# Side-chain replacements in a minibinder against a Streptomyces DUF664 protein

The site on this DUF664 domain-containing protein from Streptomyces posed a problem of mixed chemistry. Its helices presented leucines and aromatic rings, which favor burial, alongside histidines and charged side chains, which need polar partners once water is excluded. A 64-residue helical minibinder had to accommodate both.

Target sequence: MLEAWLDFHRATLALKCSGLNDDQLRLAAASPSSMTLLGLVQHLTEVERNWFQRVFAGQDVPPVFGENNIDGYVLRPDRGLDEALAVWQAEVARGRELIADASLEYARHNGHADLIREQIDGVTGA

Starting binder sequence: SVKIYAPAAADYVVALYAPSEEAHKELDKDYDKLVKKILNGDLSDDEVIKETEKFMEKVIKKYQ

A model of the two together, with the target as the first chain:
Amino acid sequence: MLEAWLDFHRATLALKCSGLNDDQLRLAAASPSSMTLLGLVQHLTEVERNWFQRVFAGQDVPPVFGENNIDGYVLRPDRGLDEALAVWQAEVARGRELIADASLEYARHNGHADLIREQIDGVTGA
Amino acid sequence: SVKIYAPAAADYVVALYAPSEEAHKELDKDYDKLVKKILNGDLSDDEVIKETEKFMEKVIKKYQ
Repeated sequence: MLEAWLDFHRATLALKCSGLNDDQLRLAAASPSSMTLLGLVQHLTEVERNWFQRVFAGQDVPPVFGENNIDGYVLRPDRGLDEALAVWQAEVARGRELIADASLEYARHNGHADLIREQIDGVTGA
Repeated sequence: SVKIYAPAAADYVVALYAPSEEAHKELDKDYDKLVKKILNGDLSDDEVIKETEKFMEKVIKKYQ
């Protein structure tokens, strides 16, 4: 249920960025926001790292886009959309791995992976 | 879990729907209260779902 909420909004971000080049993303505001689409991709990459790597997994990892860019909104002329989207997707995938690994560890304790994955947040992971 | 997916989803809704830095600042107090309740363990899983839905719906309706 809640993963579906997050996945819906993840898909919305990807849709807003589709078909745009670096120049367009640096200029384009994410409607209704006045912030740039590239900045929002970077920011939401930091959101992903924070909640899944830092909070959920307890990992002490630095910000993706630099210690002076903790929220991710500061753009650099030498960094563009391709890098930001790739890193964003990598952070999403890493968060999913961390959730899946935690579900598997719980299942090994209780004997069946499929049953335990279903018990975690009501999501079936196969 | 619920305690991670809920605040992450709320962050996305603020980022996607709030139109300006000023709008983000207006939401900071409500967002911080929600996140503190979730992380402090003050809410059951059902309450986390309901409170997070309420926050996100409010943001979407306000700036939609």

All structures and outcomes here were computed from a structural model, so they are plausible predictions that no measurement has checked. At each step, a script made replacements in the incumbent, the best binder so far, and the variant was compared with it.

## Step 1: Glu53→Ile and Tyr63→Trp

In the binder's third helix, Glu53 lay against target Trp5, and Tyr63 grazed target Pro32. Glu53→Ile with Tyr63→Trp was predicted to be tolerated, without displacing the incumbent. Ile53 kept the contact with target Trp5 and reached Met1, while the new tryptophan found no steady partner. Binder Ile49 and Thr52 left target Trp5, so gains and losses may have cancelled.

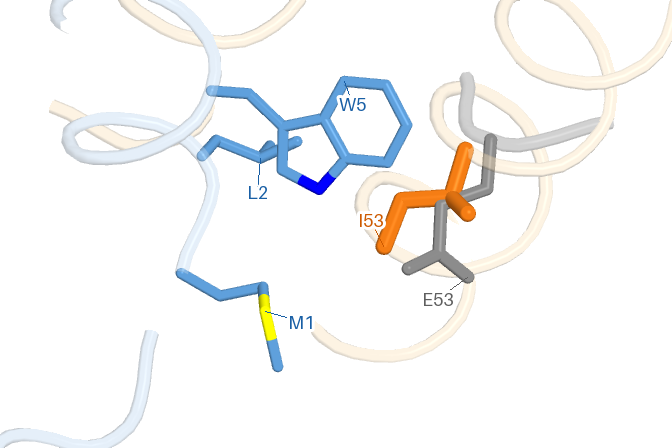
Glu53→Ile near target Met1, Leu2 and Trp5, with the old side chain gray, the new one orange and target residues blue. Throughout, dashed lines are the polar contacts of just the one model drawn; the text follows the consensus of the predictions, so the two can differ.

## Step 2: Glu21→Ile and Leu39→Val

Glu21→Ile and Leu39→Val altered the binder's second helix, where Glu21 brushed target Met35 and Leu39 rested on target Trp51. The modelled interaction was essentially unchanged. Ile21 formed a backbone-to-backbone hydrogen bond with target Ser33, possibly offsetting the shorter valine's loss of contact with Trp51.

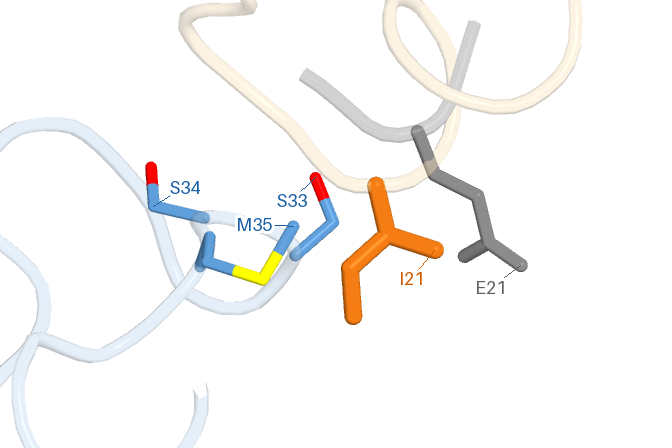
Glu21→Ile beside target Ser33, Ser34 and Met35.

## Step 3: Ser1→Tyr and Val2→Ile

At the binder's N-terminus, Ser1 skimmed target Phe56, Ile99 and Asp121, and Val2 met target Leu2. With Ser1→Tyr and Val2→Ile, the variant was expected to be a weaker binder. Tyr1 lay against target Phe56 and Ile99 and hydrogen-bonded to Ser103, and the isoleucine retained target Leu2. Binder His24 lost target Met35, but the contacts did not clearly explain the decline.

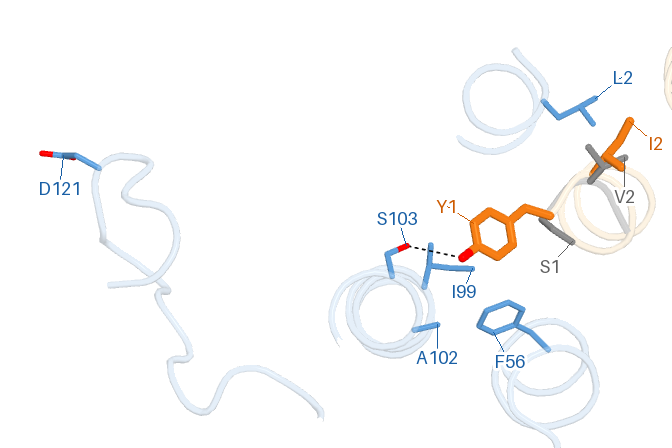
Ser1→Tyr and Val2→Ile with target Leu2, Phe56, Ile99 and Ser103.

## Step 4: Ala15→Ile and His24→Phe

Ala15→Ile enlarged a first-helix residue facing target Leu44, and His24→Phe changed a second-helix residue touching target Met35. The pair was predicted to be severely damaging, and the binder could not be placed reliably. A branched side chain may have crowded a space suited to alanine's methyl group, although neither replacement was isolated.

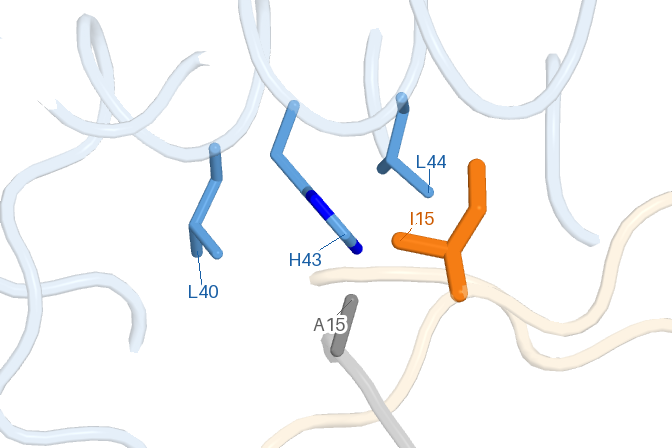
Ala15→Ile laid onto the incumbent's pose, with target Leu40, His43 and Leu44.

## Step 5: Pro19→Gln and Ser20→Asn

In the loop after the binder's first helix, Pro19 hydrogen-bonded through its backbone to target Ser34, and Ser20 lightly touched target Ser34 and Met35. Pro19→Gln with Ser20→Asn left the modelled interaction about as strong as before. Gln19 only grazed target Ala30, and Asn20 had no lasting contact, suggesting that the lost hydrogen bonding had contributed little.

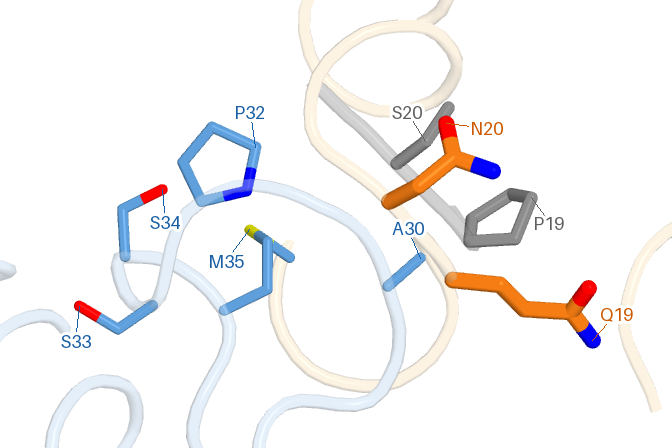
Pro19→Gln and Ser20→Asn near target Ala30, Ser34 and Met35.

## Step 6: Leu16→Ala and Pro19→Val

Leu16→Ala shortened a first-helix side chain lying against target Thr12 and Lys16, while Pro19→Val replaced the loop residue bonded to target Ser34. The modelled interaction got weaker. Ala16 lost steady contact, and Val19 only skimmed target Pro32 and Ser33. Since the proline had been replaceable in step 5, loss of the leucine's nonpolar surface was the likelier cause.

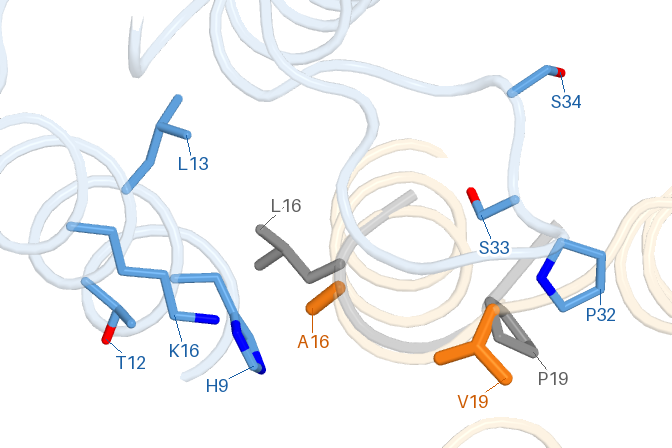
Leu16→Ala and Pro19→Val with target Thr12, Lys16, Pro32, Ser33 and Ser34.

## Step 7: Ile4→Met and Ser20→Pro

Binder Ile4, early in the first helix, sat among target Trp51, Phe52, Val55 and Phe56, while Ser20 lay at the edge of target Ser34 and Met35. Ile4→Met with Ser20→Pro was predicted to be tolerated. Met4 kept its predecessor's partners except Trp51, and Pro20 met target Met35 as binder His24 lost it. Flexible, nonpolar methionine appeared to be an adequate substitute.

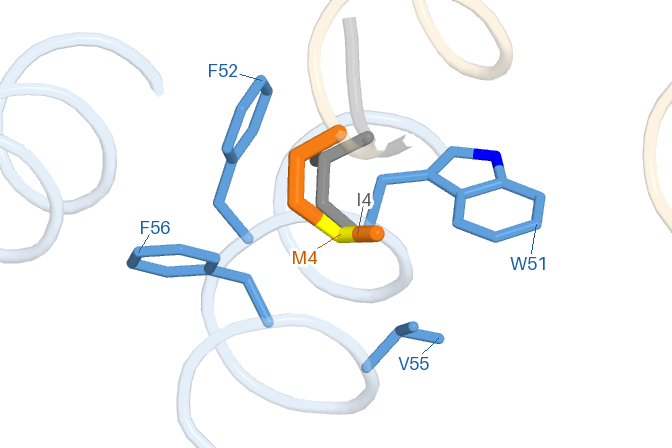
Ile4→Met among target Trp51, Phe52, Val55 and Phe56.

## Step 8: Ile4→Leu and Leu16→Ala

Ile4→Leu changed the branching at the same aromatic patch, and Leu16→Ala again trimmed the side chain facing target Thr12 and Lys16. This variant was expected to be a weaker binder. Leu4 stayed in the patch, exchanging target Val55 for Ile99, whereas Ala16 was disengaged. The decline shared with step 6 pointed to a need for binder Leu16.

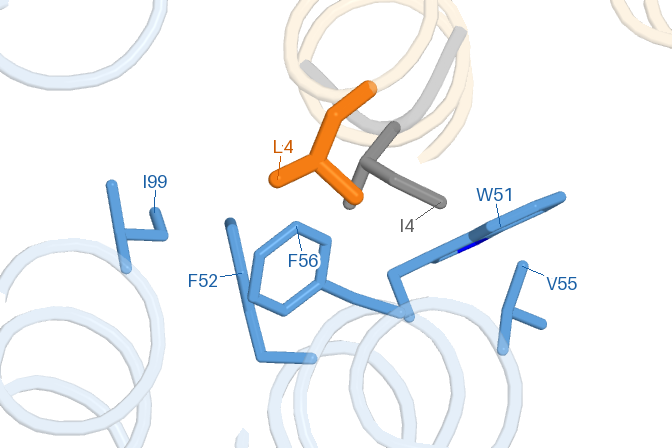
Ile4→Leu with target Trp51, Phe52, Val55, Phe56 and Ile99.

## Step 9: Tyr5→Lys and Ala8→Leu

On the binder's first helix, Tyr5 covered target Leu2, Glu3, Leu6 and Phe52, and Ala8 faced target Leu6 and Trp51. Tyr5→Lys with Ala8→Leu made no appreciable difference to the modelled interaction. Lys5 formed a salt bridge with target Glu3 but left Phe52, while Leu8 added target Val47, Glu48 and Phe52. Binder Val2 and Ile49 lost contacts, perhaps balancing those gains.

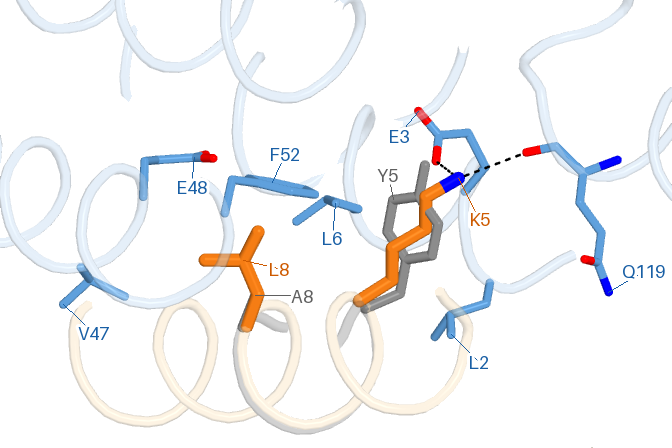
Tyr5→Lys and Ala8→Leu with target Leu2, Glu3, Leu6, Val47, Glu48 and Phe52.

## Step 10: Ala8→Arg and Ala9→Arg

Ala8→Arg and Ala9→Arg replaced adjacent first-helix alanines, the former touching target Leu6 and Trp51 and the latter target Trp5. The modelled interaction got much weaker, and no dependable binding arrangement emerged. Position 8 had accepted leucine, so the likely difficulty was burial of long, charged side chains, crowding at position 9, or both.

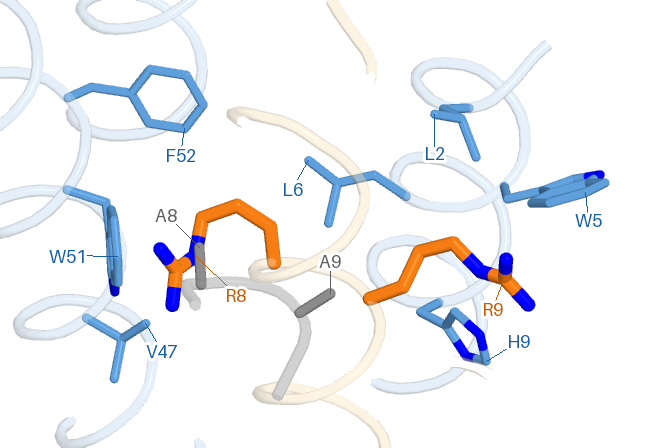
Ala8→Arg and Ala9→Arg with target Trp5, Leu6 and Trp51.

## Step 11: Asp11→Phe and Pro19→Ala

Binder Asp11, in the first helix, touched target Val47 and hydrogen-bonded to Trp51, while the Pro19 backbone engaged target Ser34. Asp11→Phe with Pro19→Ala was predicted to be damaging. The binder shifted, placing Phe11 against target His43, Leu44 and Val47 and leaving Ala19 just within reach of target Ala30. The new ring probably could not compensate for losing a hydrogen-bond acceptor for the target's indole NH.

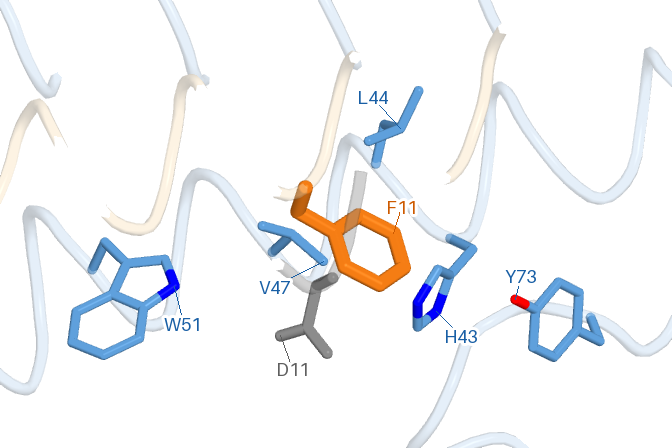
Asp11→Phe with target His43, Leu44, Val47 and Trp51.

## Step 12: Ala15→Val and Glu53→Lys

Ala15→Val added branching opposite target Leu44, and Glu53→Lys reversed a charge beside target Trp5. The result was expected to be a far weaker binder, and its position on the target was uncertain. The resemblance to step 4 suggested crowding at binder position 15, though the lysine could not be excluded on this evidence alone.

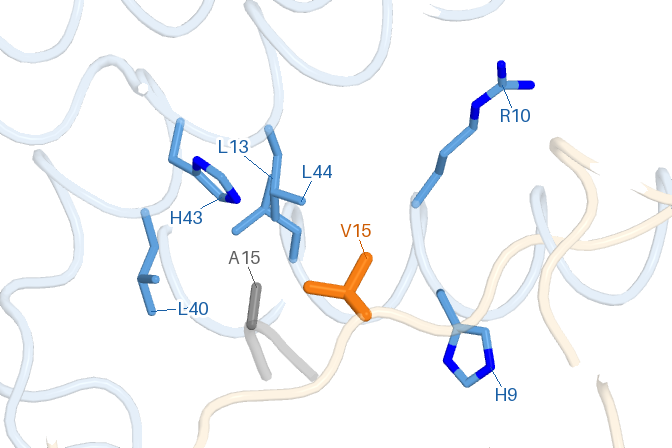
Ala15→Val laid onto the incumbent's pose, with target Leu13, Leu40, His43 and Leu44.

## Step 13: Val13→Asp and Glu53→Lys

Val13→Asp altered a first-helix residue resting on target His9, and Glu53→Lys recurred beside target Trp5. The pair was predicted to be tolerated. Asp13 stayed against target His9 and added a hydrogen bond, while Lys53 still lay along target Trp5, presumably through its methylene groups. Acceptance of the lysine here made Ala15→Val the likelier cause of the decline in step 12.

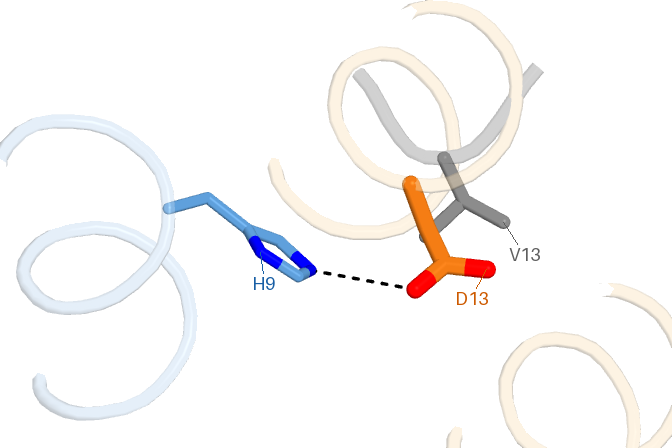
Val13→Asp beside target His9.

## Step 14: Asp11→Glu and Ser20→Asp

Asp11→Glu lengthened the acid that touched target Val47 and bonded to Trp51, and Ser20→Asp charged a loop residue that grazed target Ser34 and Met35. The modelled interaction got stronger, and this variant succeeded the starting design as the incumbent. Glu11 kept the same partners, while Asp20 only brushed target Met35. The longer side chain may have reached the indole more comfortably, but the contacts changed little and neither replacement could be credited alone.

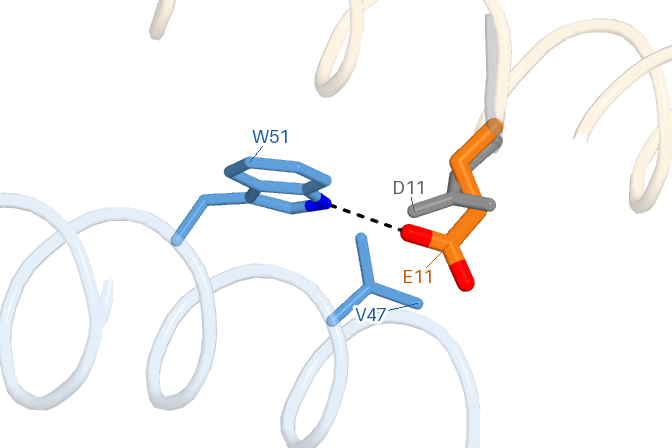
Asp11→Glu with target Val47 and Trp51.

## Step 15: Tyr12→Arg and Glu53→Arg

Binder Tyr12, in the first helix, nestled among target Leu6, His9, Arg10, Leu44 and Glu48 and hydrogen-bonded to Glu48 and Trp88. Binder Glu53 adjoined target Trp5. Tyr12→Arg with Glu53→Arg was predicted to be severely damaging, leaving no trustworthy model of the complex. Position 53 had accepted lysine, so the likelier cause was loss of the tyrosine, whose ring and hydroxyl matched a partly nonpolar, partly polar pocket.

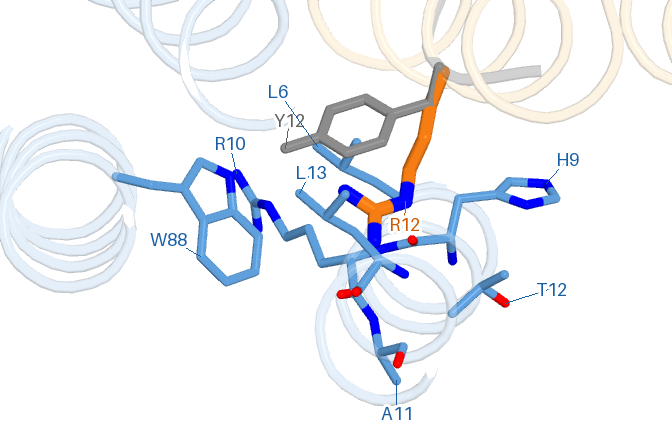
Tyr12→Arg laid onto the incumbent's pose, with target Leu6, His9, Arg10 and Trp88.

## Step 16: Tyr5→Asn and Glu21→Asn

In the incumbent, Tyr5 touched target Leu2, Glu3, Leu6, Phe52 and Ile99, and Glu21 hydrogen-bonded to target Ser34. After Tyr5→Asn and Glu21→Asn, predicted binding was about the same. Asn21 preserved the hydrogen bond, whereas Asn5 made only glancing contacts. Despite its many neighbors, this tyrosine appeared dispensable.

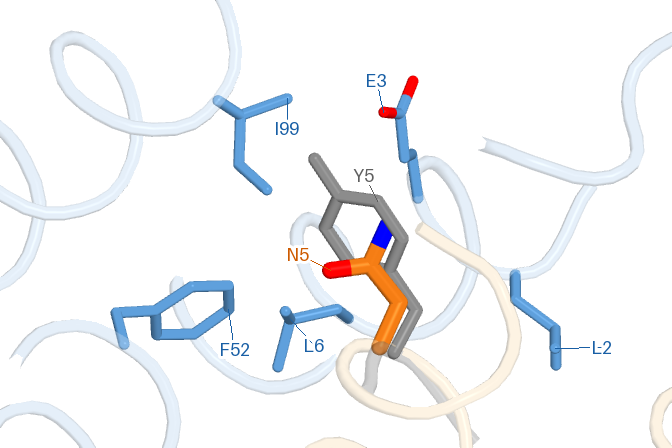
Tyr5→Asn with target Leu2, Glu3, Leu6, Phe52 and Ile99.

## Step 17: His24→Phe and Ile49→Glu

Binder His24 now hydrogen-bonded to target Tyr73, and Ile49, in the third helix, touched target Leu2. His24→Phe with Ile49→Glu was predicted to be advantageous, and both were carried into the new incumbent. Phe24 rested against target Tyr73, Glu49 retained target Leu2, and binder Tyr17 gained a hydrogen bond to target His9. Binder Ile4 traded target Trp51, Phe52 and Val55 for Ile99. Aromatic contact, the new acid or this resettling could each have helped. The phenylalanine's acceptance also pointed to Ala15→Ile as the problem in step 4.

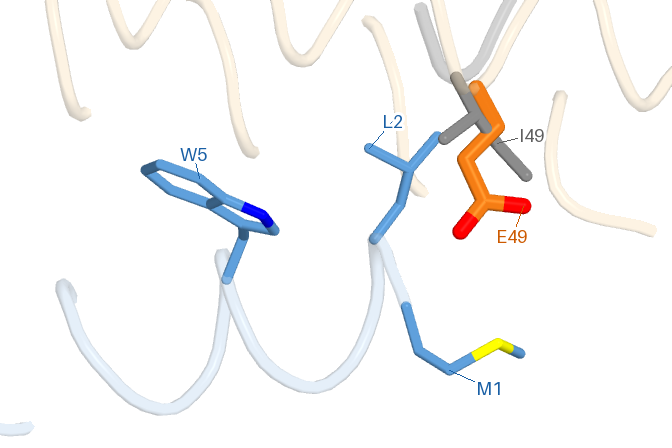
Ile49→Glu near target Met1, Leu2 and Trp5.

## Step 18: Ala15→Val and Glu49→Lys

Ala15→Val again enlarged the residue facing target Leu44, and Glu49→Lys reversed the charge next to target Leu2. The variant was expected to be a weaker binder. Val15 met target Leu40, His43 and Leu44, and Lys49 kept target Leu2. However, binder Tyr17 left target His9, and binder Glu53 lost a hydrogen bond to target Trp5. Valine may have fitted at the expense of contacts elsewhere, although the charge reversal could also have contributed.

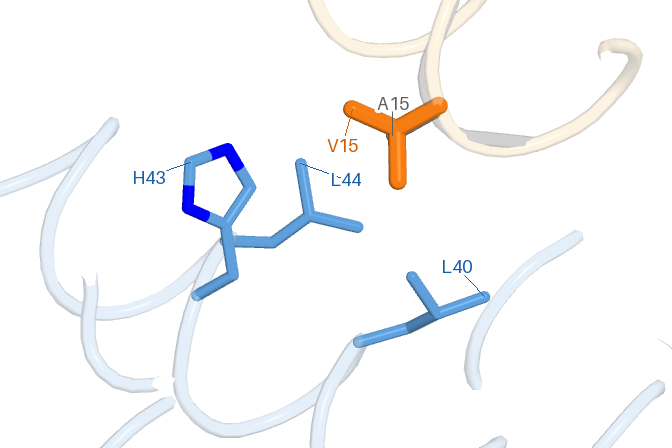
Ala15→Val with target Leu40, His43 and Leu44.

## Step 19: Val13→Glu and Asp20→Pro

Val13→Glu changed a residue lying against target His9, and Asp20→Pro changed a loop residue that by then had no steady target partner. The modelled interaction got much weaker. Glu13 hydrogen-bonded to target His9 and Pro20 remained unengaged, while binder Tyr17 lost His9 and binder Leu39 lost target Trp51. Glutamate may have displaced Tyr17, but Asp13 and Pro20 had each been tolerated in earlier variants, so the size of the decline remained unexplained.

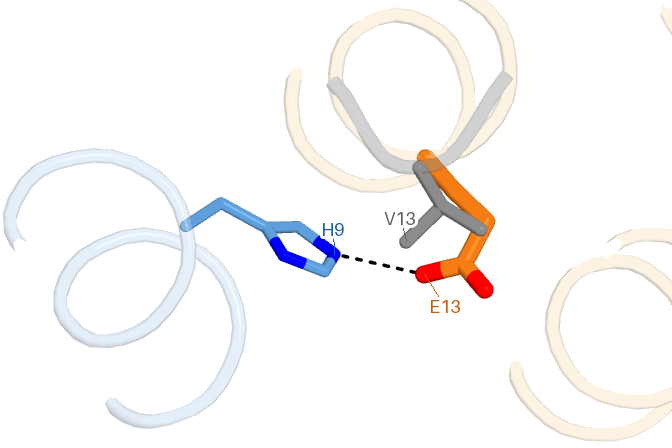
Val13→Glu beside target His9.

## The design with Asp11→Glu, Ser20→Asp, His24→Phe and Ile49→Glu

The best design overall was the incumbent from step 17, which also carried the replacements of step 14. It was expected to be a far stronger binder than the starting design, and its interface was predicted with confidence.

Final binder sequence: SVKIYAPAAAEYVVALYAPDEEAFKELDKDYDKLVKKILNGDLSDDEVEKETEKFMEKVIKKYQ

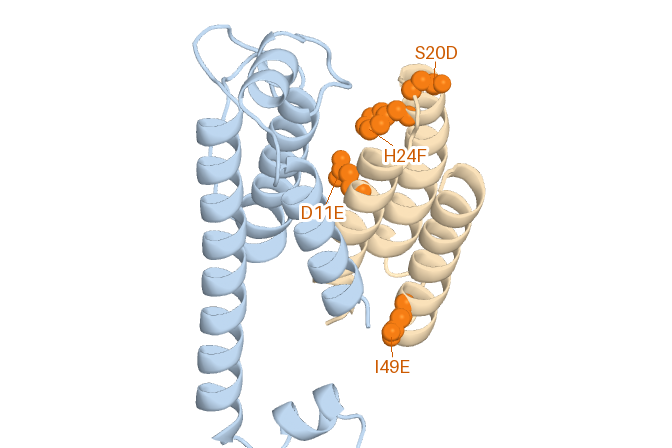
The whole final complex, with the target pale blue, the binder pale orange and side chains that differ from the start as orange spheres.

## What the predictions favored

The predictions favored an interface carried by the binder's first helix. Its apparent anchors were a tyrosine at position 12, bonded to target Glu48 and Trp88, a leucine at 16 against target Thr12 and Lys16, and an acid at 11 accepting a hydrogen bond from target Trp51. Alanine was preferred at 15, opposite target Leu44. Nonpolar side chains suited binder positions 4 and 8, with some latitude in shape, while positions 5 and 53 accepted quite different chemistry.

Around this core, the best design placed Tyr17 on target His9, Phe24 on target Tyr73, its second helix over target Trp51 and its third along target Leu2 and Trp5. The evidence favored Glu11 with Asp20, and Phe24 with Glu49, only as pairs.

The predictions argued against branched residues at binder position 15, paired arginines at 8 and 9, trimming Leu16, replacing Tyr12 with arginine and exchanging the acid at 11 for phenylalanine. They also disfavored Tyr1 with Ile2, and Glu13 with Pro20. Because replacements always came in pairs, preferences at single positions remained inferences, and added contacts alone were a poor guide to predicted binding strength.